# Fitting a helical minibinder to a DUF1990 domain-containing protein

This site on the target, a DUF1990 domain-containing protein, mixes two kinds of chemistry. Leucines, prolines and an isoleucine offer nonpolar surface, while nearby arginines carry positive charge. A binder has to cover the former while leaving the latter with water or polar partners.

Target sequence: MTDLTYPEVGATGGELPAGYHHVRTERVIGRGRERFEGCCDELLSGAVQRRAGADVSASDEPFRTGTEVRMRLRIGPLSFIAPCRVVWAERSADRCGFAYGTLPGHPERGEERFELRLDPSGDVVFRIVAFSASARWFTRLGGPLGRLVQARMTRRYLAAFD

Starting binder, 91 residues: SEEEEDREEIMRLAYQMYERYLRTGTEKAIWSFVGSLRAALEFSPYASEEDKAFVRRLAQKEELSEEDRERLVEIFDRLAESDPIFAKFAQ

Predicted structure:
């Protein structure tokens, strides 16, 4: 088992560490119990990543802590291999989510968290929280391009339940 | 379309990094320009295979000569003249 490439494991659940680029974004994707439960099933099966255009191979479904998720991300002719491990996963009556962190070979180092909640209002809210920096082997070329790719993938992820 | 949006974003980034390099001349700026131009050449149906290969090779070097830097600018200029998407970025 390989080690994660960053020390701040689980930090997407709290304060995001200094020295990384941060993402915090959310949107309402529907209403009610049925919508929430259906989206939770999809989230924990890797549907968000697959609908964003990634080829996804996971060691387990539904995702749980320790699940290894290997993705091939595509943006037009560009392709990136993104090996990750799930560091947190949860499903309860009003919350559902997982976070995964980067493994060696990933062009970024950091963690990304995908959450659904069923608010008391009845809204189903999808939230993405992440911190990342370019991997050392990718640093020179990956700065502004890496930020653009990450922003594009985040937009795709947010649209996954449309 | 999403594919055209991706292409536009990549091409705009390359234009921005080209301008930043011309303005500043820094090592950080040249490497950002190399990386973004490499991507832009892959997204352009107007890019020559010769230019793609040259920039791929530059991306692997530890240092760029003055000749390399001049050729990089020439490659961007050719791309900007040939690919009509750059009209969207002109002032």
């Amino acid at each position: 088992m390989t080690d994660l490439t960053y020390p701040e494991v689980g930090a997407t659940g709290g304060e995001l560490p200094a020295g990384y680029h941060h993402v915090r974004t959310e949107r309402v994707i529907g209403r009610g119990r049925e919508r929430f439960e259906g989206c939770c099933d999809e989230l924990l099966s890797g549907a968000v990543q697959r609908r964003a255009g990634a080829d996804v191979s996971a060691s387990d479904e539904p995702f749980r802590t320790g699940t290894e998720v290997r993705m091939r991300l595509r943006i037009g002719p560009l392709s990136f291999i993104a090996p990750c491990r799930v560091v947190w996963a949860e499903r309860s009556a009003d919350r559902c989510g997982f976070a995964y962190g980067t493994l060696p070979g990933h062009p970024e180092r950091g963690e990304e968290r995908f959450e659904l909640r069923l608010d008391p209002s009845g809204d189903v809210v999808f939230r993405i929280v992440a911190f990342s920096a370019s991997a050392r082997w990718f640093t020179r070329l990956g700065g502004p391009l890496g930020r653009l790719v990450q922003a594009r993938m985040t937009r795709r992820y947010l649209a996954a339940f449309d | 379309s999403e594919e055209e949006e991706d292409r536009e974003e990549i091409m705009r980034l390359a234009y921005q990094m080209y301008e930043r390099y011309l303005r500043t001349g820094t090592e950080k700026a040249i490497w950002s320009f190399v990386g973004s131009l490499r991507a832009a050449l892959e997204f352009s149906p107007y890019a020559s295979e010769e230019d793609k290969a040259f920039v791929r090779r530059l991306a692997q070097k530890e240092e760029l000569s003055e000749e390399d830097r001049e050729r990089l600018v020439e490659i961007f200029d050719r791309l900007a003249e040939s690919d009509p998407i750059f009209a969207k970025f002109a002032q």

All structures here are computed, and each outcome reflects a prediction about the interface rather than a measured affinity. Each mutant is made from, and compared with, the best design so far, called the template.

## The target's loop and neighbouring helix

What happens with glutamine in place of Phe43? In binder helix 2, this ring rests against the target's Ile75, Gly76, Pro77 and Leu78, a loop and its flanking strand residues.

Result: The mutation is predicted to weaken binding, and no reliable pose emerges. A polar amide is probably a poor substitute for a broad nonpolar ring.

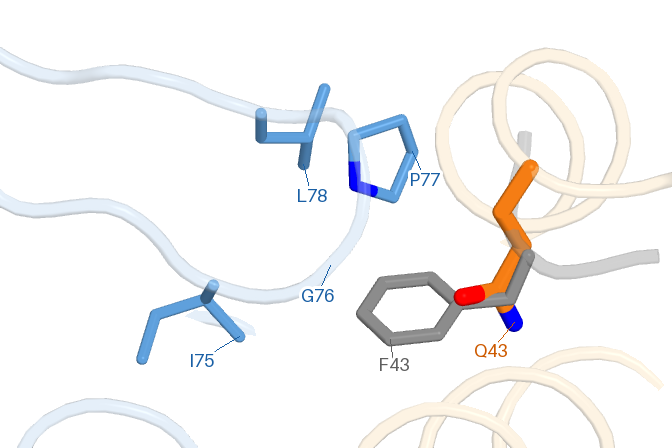
Glutamine (orange) in place of binder Phe43 (gray), with target Ile75, Gly76, Pro77 and Leu78 in blue. In every panel, a dashed line is a polar contact in that particular model; some don't hold up in repeat predictions, and the text doesn't count them.

How does lysine in place of Leu13 fare? This leucine in binder helix 1 meets Pro144, Leu145 and Leu148 on the target's helix.

Result: The modelled interface deteriorates, leaving the binder's placement uncertain. Burying a charge against these nonpolar residues is likely to be costly.

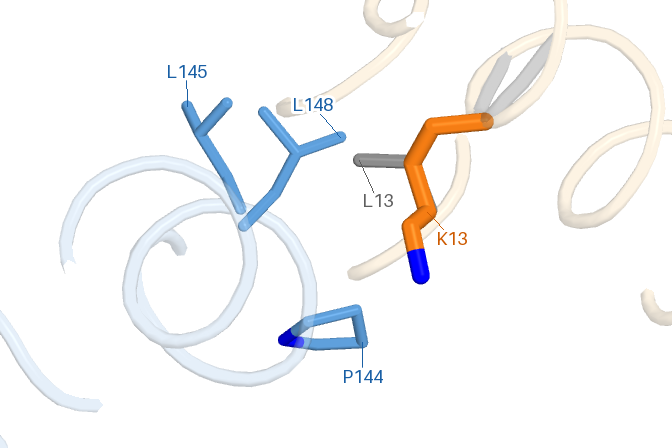
Lysine in place of binder Leu13, overlaid on the template's pose beside target Pro144, Leu145 and Leu148.

What follows from aspartate in place of Ser32 together with leucine in place of Glu42? Both sit in binder helix 2, where the serine grazes target Pro144 and the glutamate lies against target Pro77.

Result: The modelled interface improves greatly, and this mutant becomes the template. Asp32 now packs against target Pro144, and Leu42 against target Pro77. Binder Asp6 loses its salt bridge to target Arg156, and binder Leu13 and Ala39 lose contact with target Leu145. Leucine plausibly suits a proline ring better than glutamate does, but this mutant cannot apportion the credit.

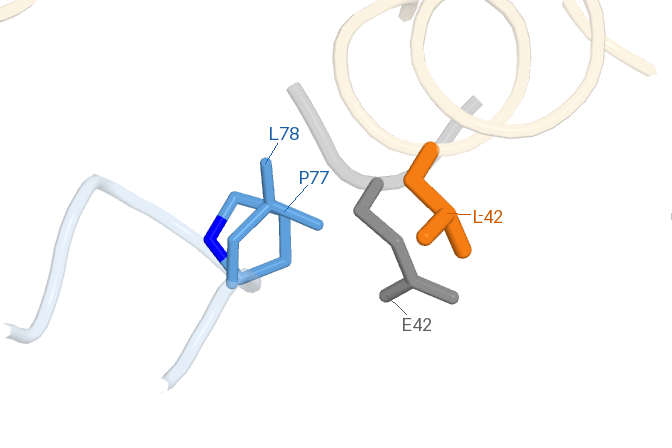
Leucine in place of binder Glu42, with target Pro77 and Leu78.

## Along the target's helical face

Does arginine in place of Gln60 make a difference? This glutamine in binder helix 3 only brushes target Arg140.

Result: Predicted binding is essentially unchanged, so the template stays. Arg60 makes the same glancing contact, suggesting that this side chain contributes little.

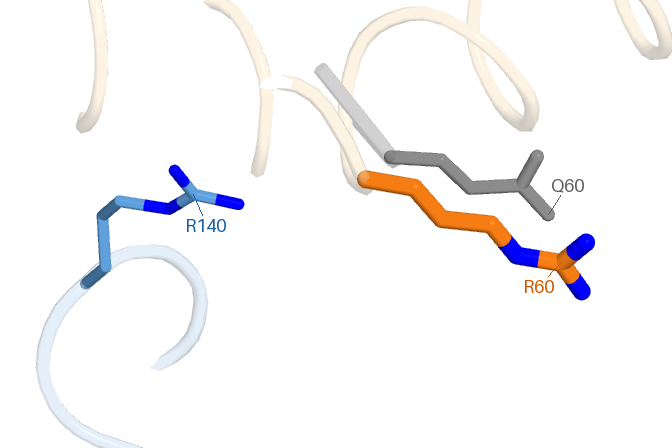
Arginine in place of binder Gln60, near target Arg140.

What about tryptophan in place of Ile10, combined with valine in place of Met17? From binder helix 1, the isoleucine touches target Leu148 and the methionine touches target Pro144.

Result: The pair is predicted to weaken binding sharply, and the complex has no dependable arrangement. Tryptophan may crowd the interface, or valine may fall short of the proline; the effects are not separated.

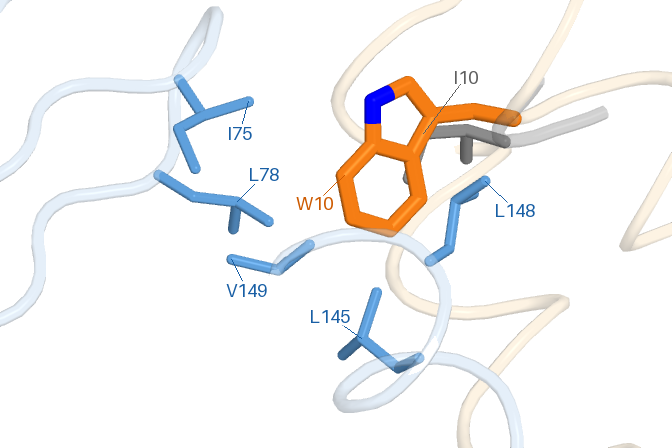
Tryptophan in place of binder Ile10, with target Ile75, Leu78, Leu145, Leu148 and Val149.

What does alanine in place of Met17 do alone? The methionine's partner is again target Pro144.

Result: The modelled interface deteriorates severely, with no trustworthy pose. Methionine's reach appears to matter, which could also account for the preceding outcome without implicating tryptophan.

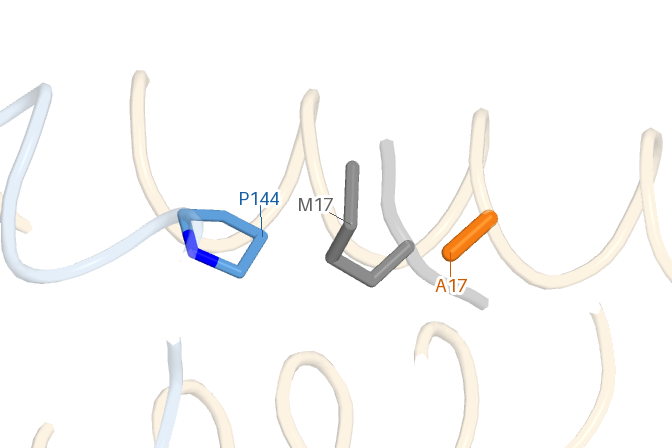
Alanine in place of binder Met17, beside target Pro144.

How does the binder respond to glutamate in place of Trp31? In the template, this helix 2 ring lies against target Arg140.

Result: Binding is predicted to weaken greatly. Glu31 hardly reaches the arginine. The backbone hydrogen bond from binder Ala59 to that arginine disappears, one from binder Glu62 appears, and binder Ala39 regains target Leu145. An opposite charge apparently cannot replace the broad packing of an aromatic ring.

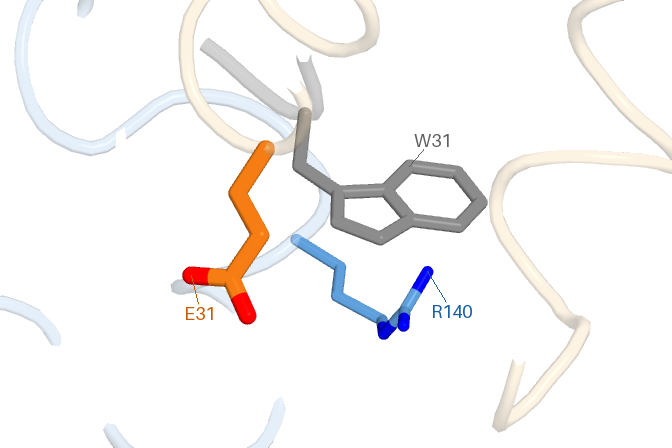
Glutamate in place of binder Trp31, with target Arg140.

What is the effect of glycine in place of Leu13? The template's leucine contacts target Pro144 and Leu148.

Result: The modelled interface deteriorates markedly, and the binder cannot be placed with confidence. Glycine removes the nonpolar side chain and may also loosen helix 1.

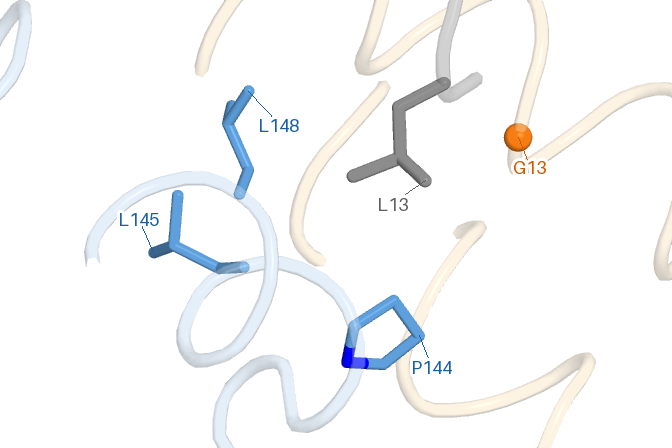
Glycine in place of binder Leu13, with target Pro144, Leu145 and Leu148.

What comes of valine in place of Lys61? This binder loop residue forms a backbone hydrogen bond to target Arg140.

Result: Predicted binding holds about level, and the template is retained. Val61 keeps the hydrogen bond, although binder Ile10 loses contact with target Leu148. A bond made through the backbone probably depends little on the side chain.

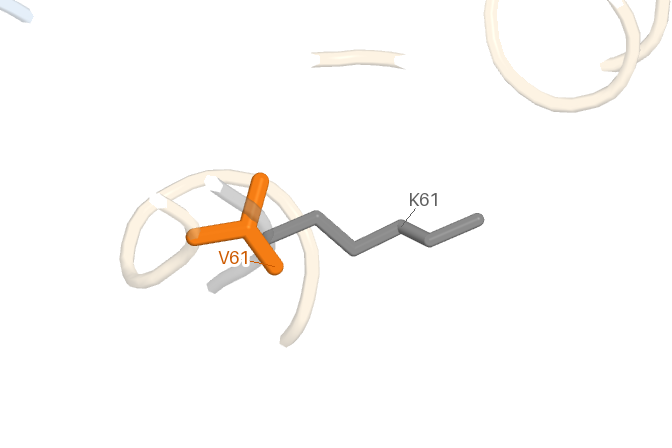
Valine in place of binder Lys61, with no target residue close enough to draw.

## The nonpolar patch and its charged border

How does tryptophan in place of Phe43 compare? The phenylalanine spans target Ile75 through Leu78.

Result: This mutation is predicted to weaken binding substantially, and no convincing pose is found. Being aromatic is evidently insufficient, and the larger ring may not fit the loop.

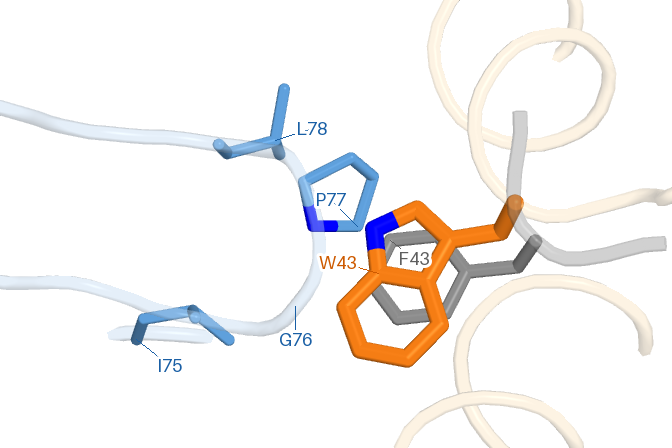
Tryptophan in place of binder Phe43, with target Ile75, Gly76, Pro77 and Leu78.

What happens with isoleucine in place of Arg38? This arginine in binder helix 2 makes marginal contact with target Leu141.

Result: The modelled interface deteriorates. Ile38 finds no consistent partner, though binder Glu5 and Asp6 gain salt bridges to target Arg152 and Arg156, respectively, and binder Ala39 meets target Leu145. These contacts do not explain the decline.

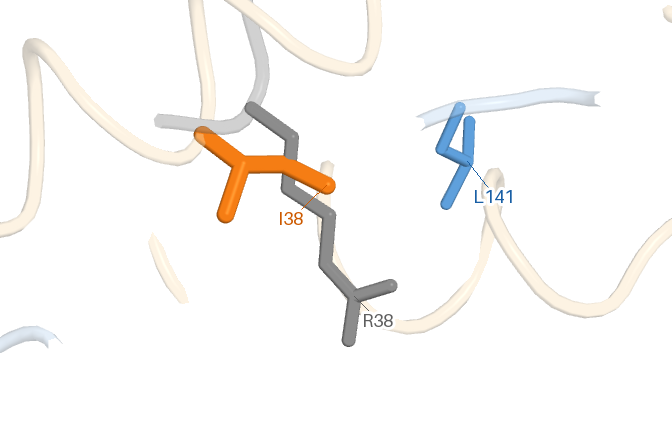
Isoleucine in place of binder Arg38, near target Leu141.

What do serine in place of Asp6 and tyrosine in place of Ala59 do together? Asp6, in binder helix 1, touches target Ile75 and Arg152, forming a salt bridge with the latter. Ala59, in helix 3, makes a backbone hydrogen bond to target Arg140.

Result: Together they are predicted to weaken binding. Ser6 hydrogen-bonds to target Arg152, while Tyr59 rests on target Leu141 without the backbone bond. Binder Leu13 and Ala39 regain target Leu145, and binder Ile10 loses target Leu148. The lost salt bridge or backbone bond could be responsible, but neither mutation is isolated.

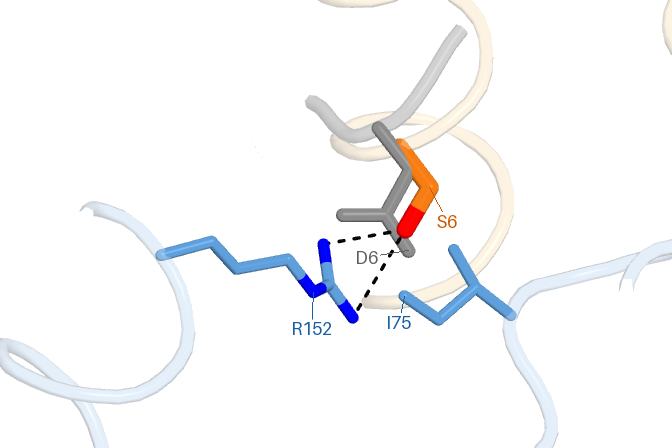
Serine in place of binder Asp6, with target Ile75 and Arg152.

## The contact face of binder helix 1

What does valine in place of Ile10 change? The isoleucine, one carbon larger, sits against target Leu148.

Result: The modelled interface improves, and Val10 joins the template. It only skims target Leu148, but binder Leu13 and Ala39 both regain target Leu145. A smaller side chain may let its neighbours settle closer, though those contacts also appear in a less favorable mutant.

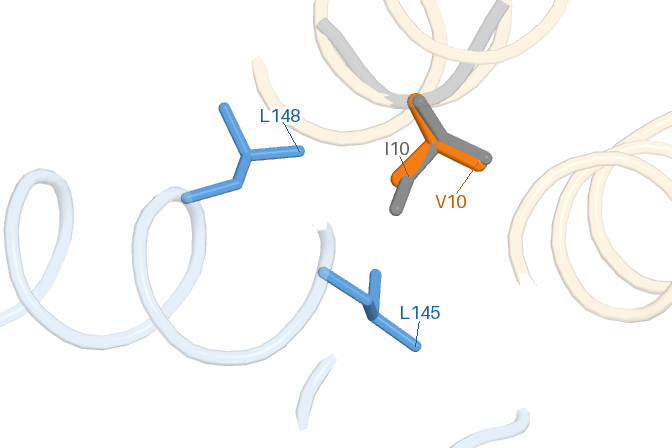
Valine in place of binder Ile10, with target Leu145 and Leu148.

How do aspartate in place of Glu2 and phenylalanine in place of Leu13 fare together? Glu2 forms salt bridges with target Arg152 and Arg156 and lies along the latter. Leu13 touches target Pro144, Leu145 and Leu148.

Result: Predicted binding weakens steeply, with no well-defined complex. Aspartate may be too short or phenylalanine too bulky, and the pair does not reveal which matters.

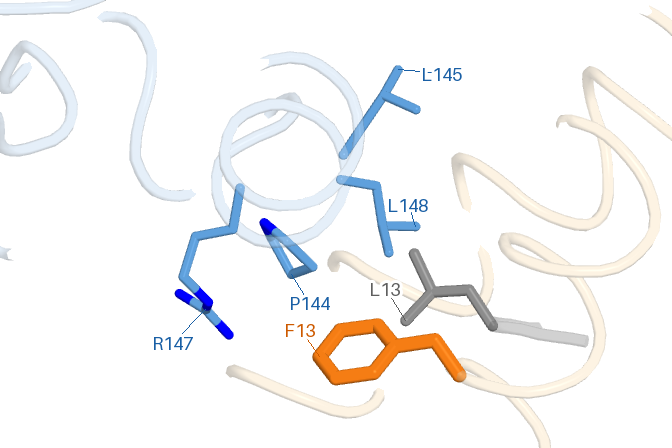
Phenylalanine in place of binder Leu13, with target Pro144, Leu145, Arg147 and Leu148.

What about alanine in place of Glu9? The glutamate contacts target Leu148 and forms a salt bridge with target Arg155.

Result: The mutation is predicted to strengthen binding and is carried into the template. Ala9 keeps the leucine contact without the salt bridge, and binder Val34 now meets target Leu141. Alanine favors helices and may suit its nonpolar neighbour better, while an exposed salt bridge is often worth little.

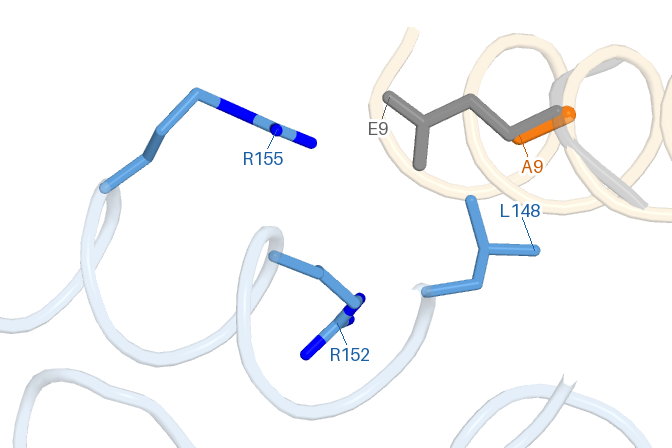
Alanine in place of binder Glu9, with target Leu148, Arg152 and Arg155.

## Binder helix 2 at the target's loop

What follows from lysine in place of Phe43? The ring still covers target Ile75 through Leu78.

Result: The modelled interface deteriorates heavily, and the pose is unresolved. A flexible, charged chain probably cannot reproduce phenylalanine's flat nonpolar fit.

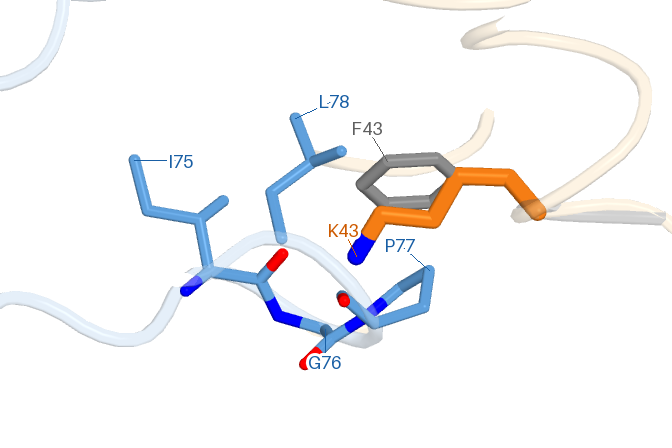
Lysine in place of binder Phe43, overlaid on the template's pose beside target Ile75, Gly76, Pro77 and Leu78.

What is the effect of asparagine in place of Leu42? The leucine leans on target Pro77.

Result: Binding is predicted to weaken greatly. Asn42 still touches the proline, while binder Leu13 loses target Leu145 and binder Glu5 gains a salt bridge to target Arg152. Glutamate, asparagine and leucine all reach this proline, so the nonpolar character of the contact is probably what counts.

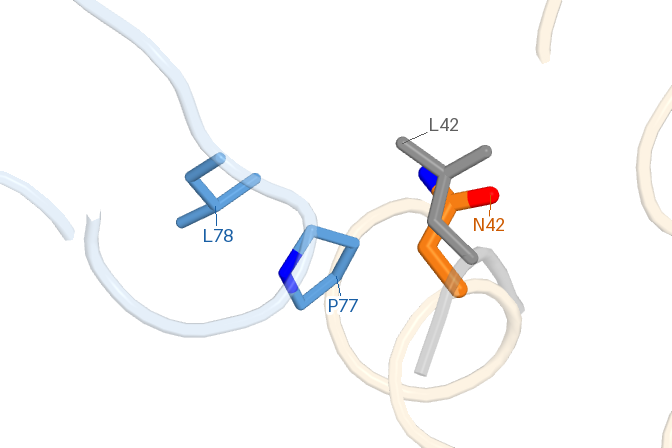
Asparagine in place of binder Leu42, with target Pro77 and Leu78.

## The whole interface

The best design carries Ala9, Val10, Asp32 and Leu42. Its interface is confidently modelled, and its predicted binding is far stronger than that of the starting binder.

Final sequence: SEEEEDREAVMRLAYQMYERYLRTGTEKAIWDFVGSLRAALLFSPYASEEDKAFVRRLAQKEELSEEDRERLVEIFDRLAESDPIFAKFAQ

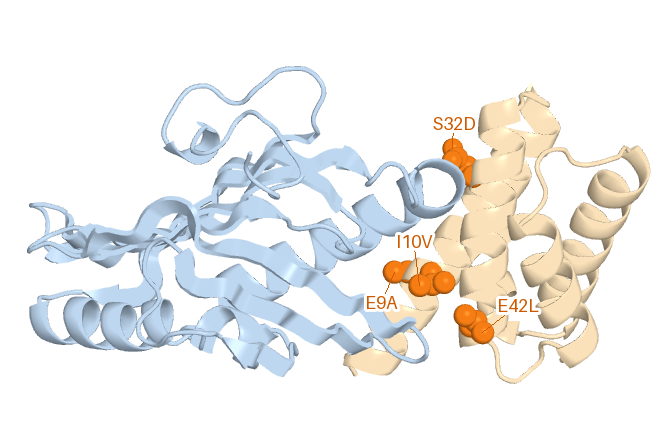
The final complex, with the target pale blue, the binder pale orange and side chains that differ from the start as orange spheres.

At the target's loop, the predictions favor well-fitted nonpolar side chains: binder Phe43 across target Ile75 through Leu78, and binder Leu42 on target Pro77. On the helical face, they favor binder Leu13 against target Pro144, Leu145 and Leu148, the long binder Met17 against that same proline, and binder Trp31 over target Arg140 and Leu141. Small nonpolar residues are preferred at binder positions 9 and 10.

Around this core, binder Glu2 and Asp6 pair with target Arg156 and Arg152, and binder Ala59 and Lys61 make backbone hydrogen bonds to target Arg140. The separate contributions of binder Glu2, Asp6, Asp32 and Ala59 remain untested. Binder positions 60 and 61 tolerate the substitutions tried, while arginine is favored over isoleucine at 38 for unclear reasons.

The predictions argue against putting polar or charged groups at the main packing positions, shortening binder Leu13 or Met17, or enlarging binder Phe43. They tend to reward nonpolar fit more than additional salt bridges.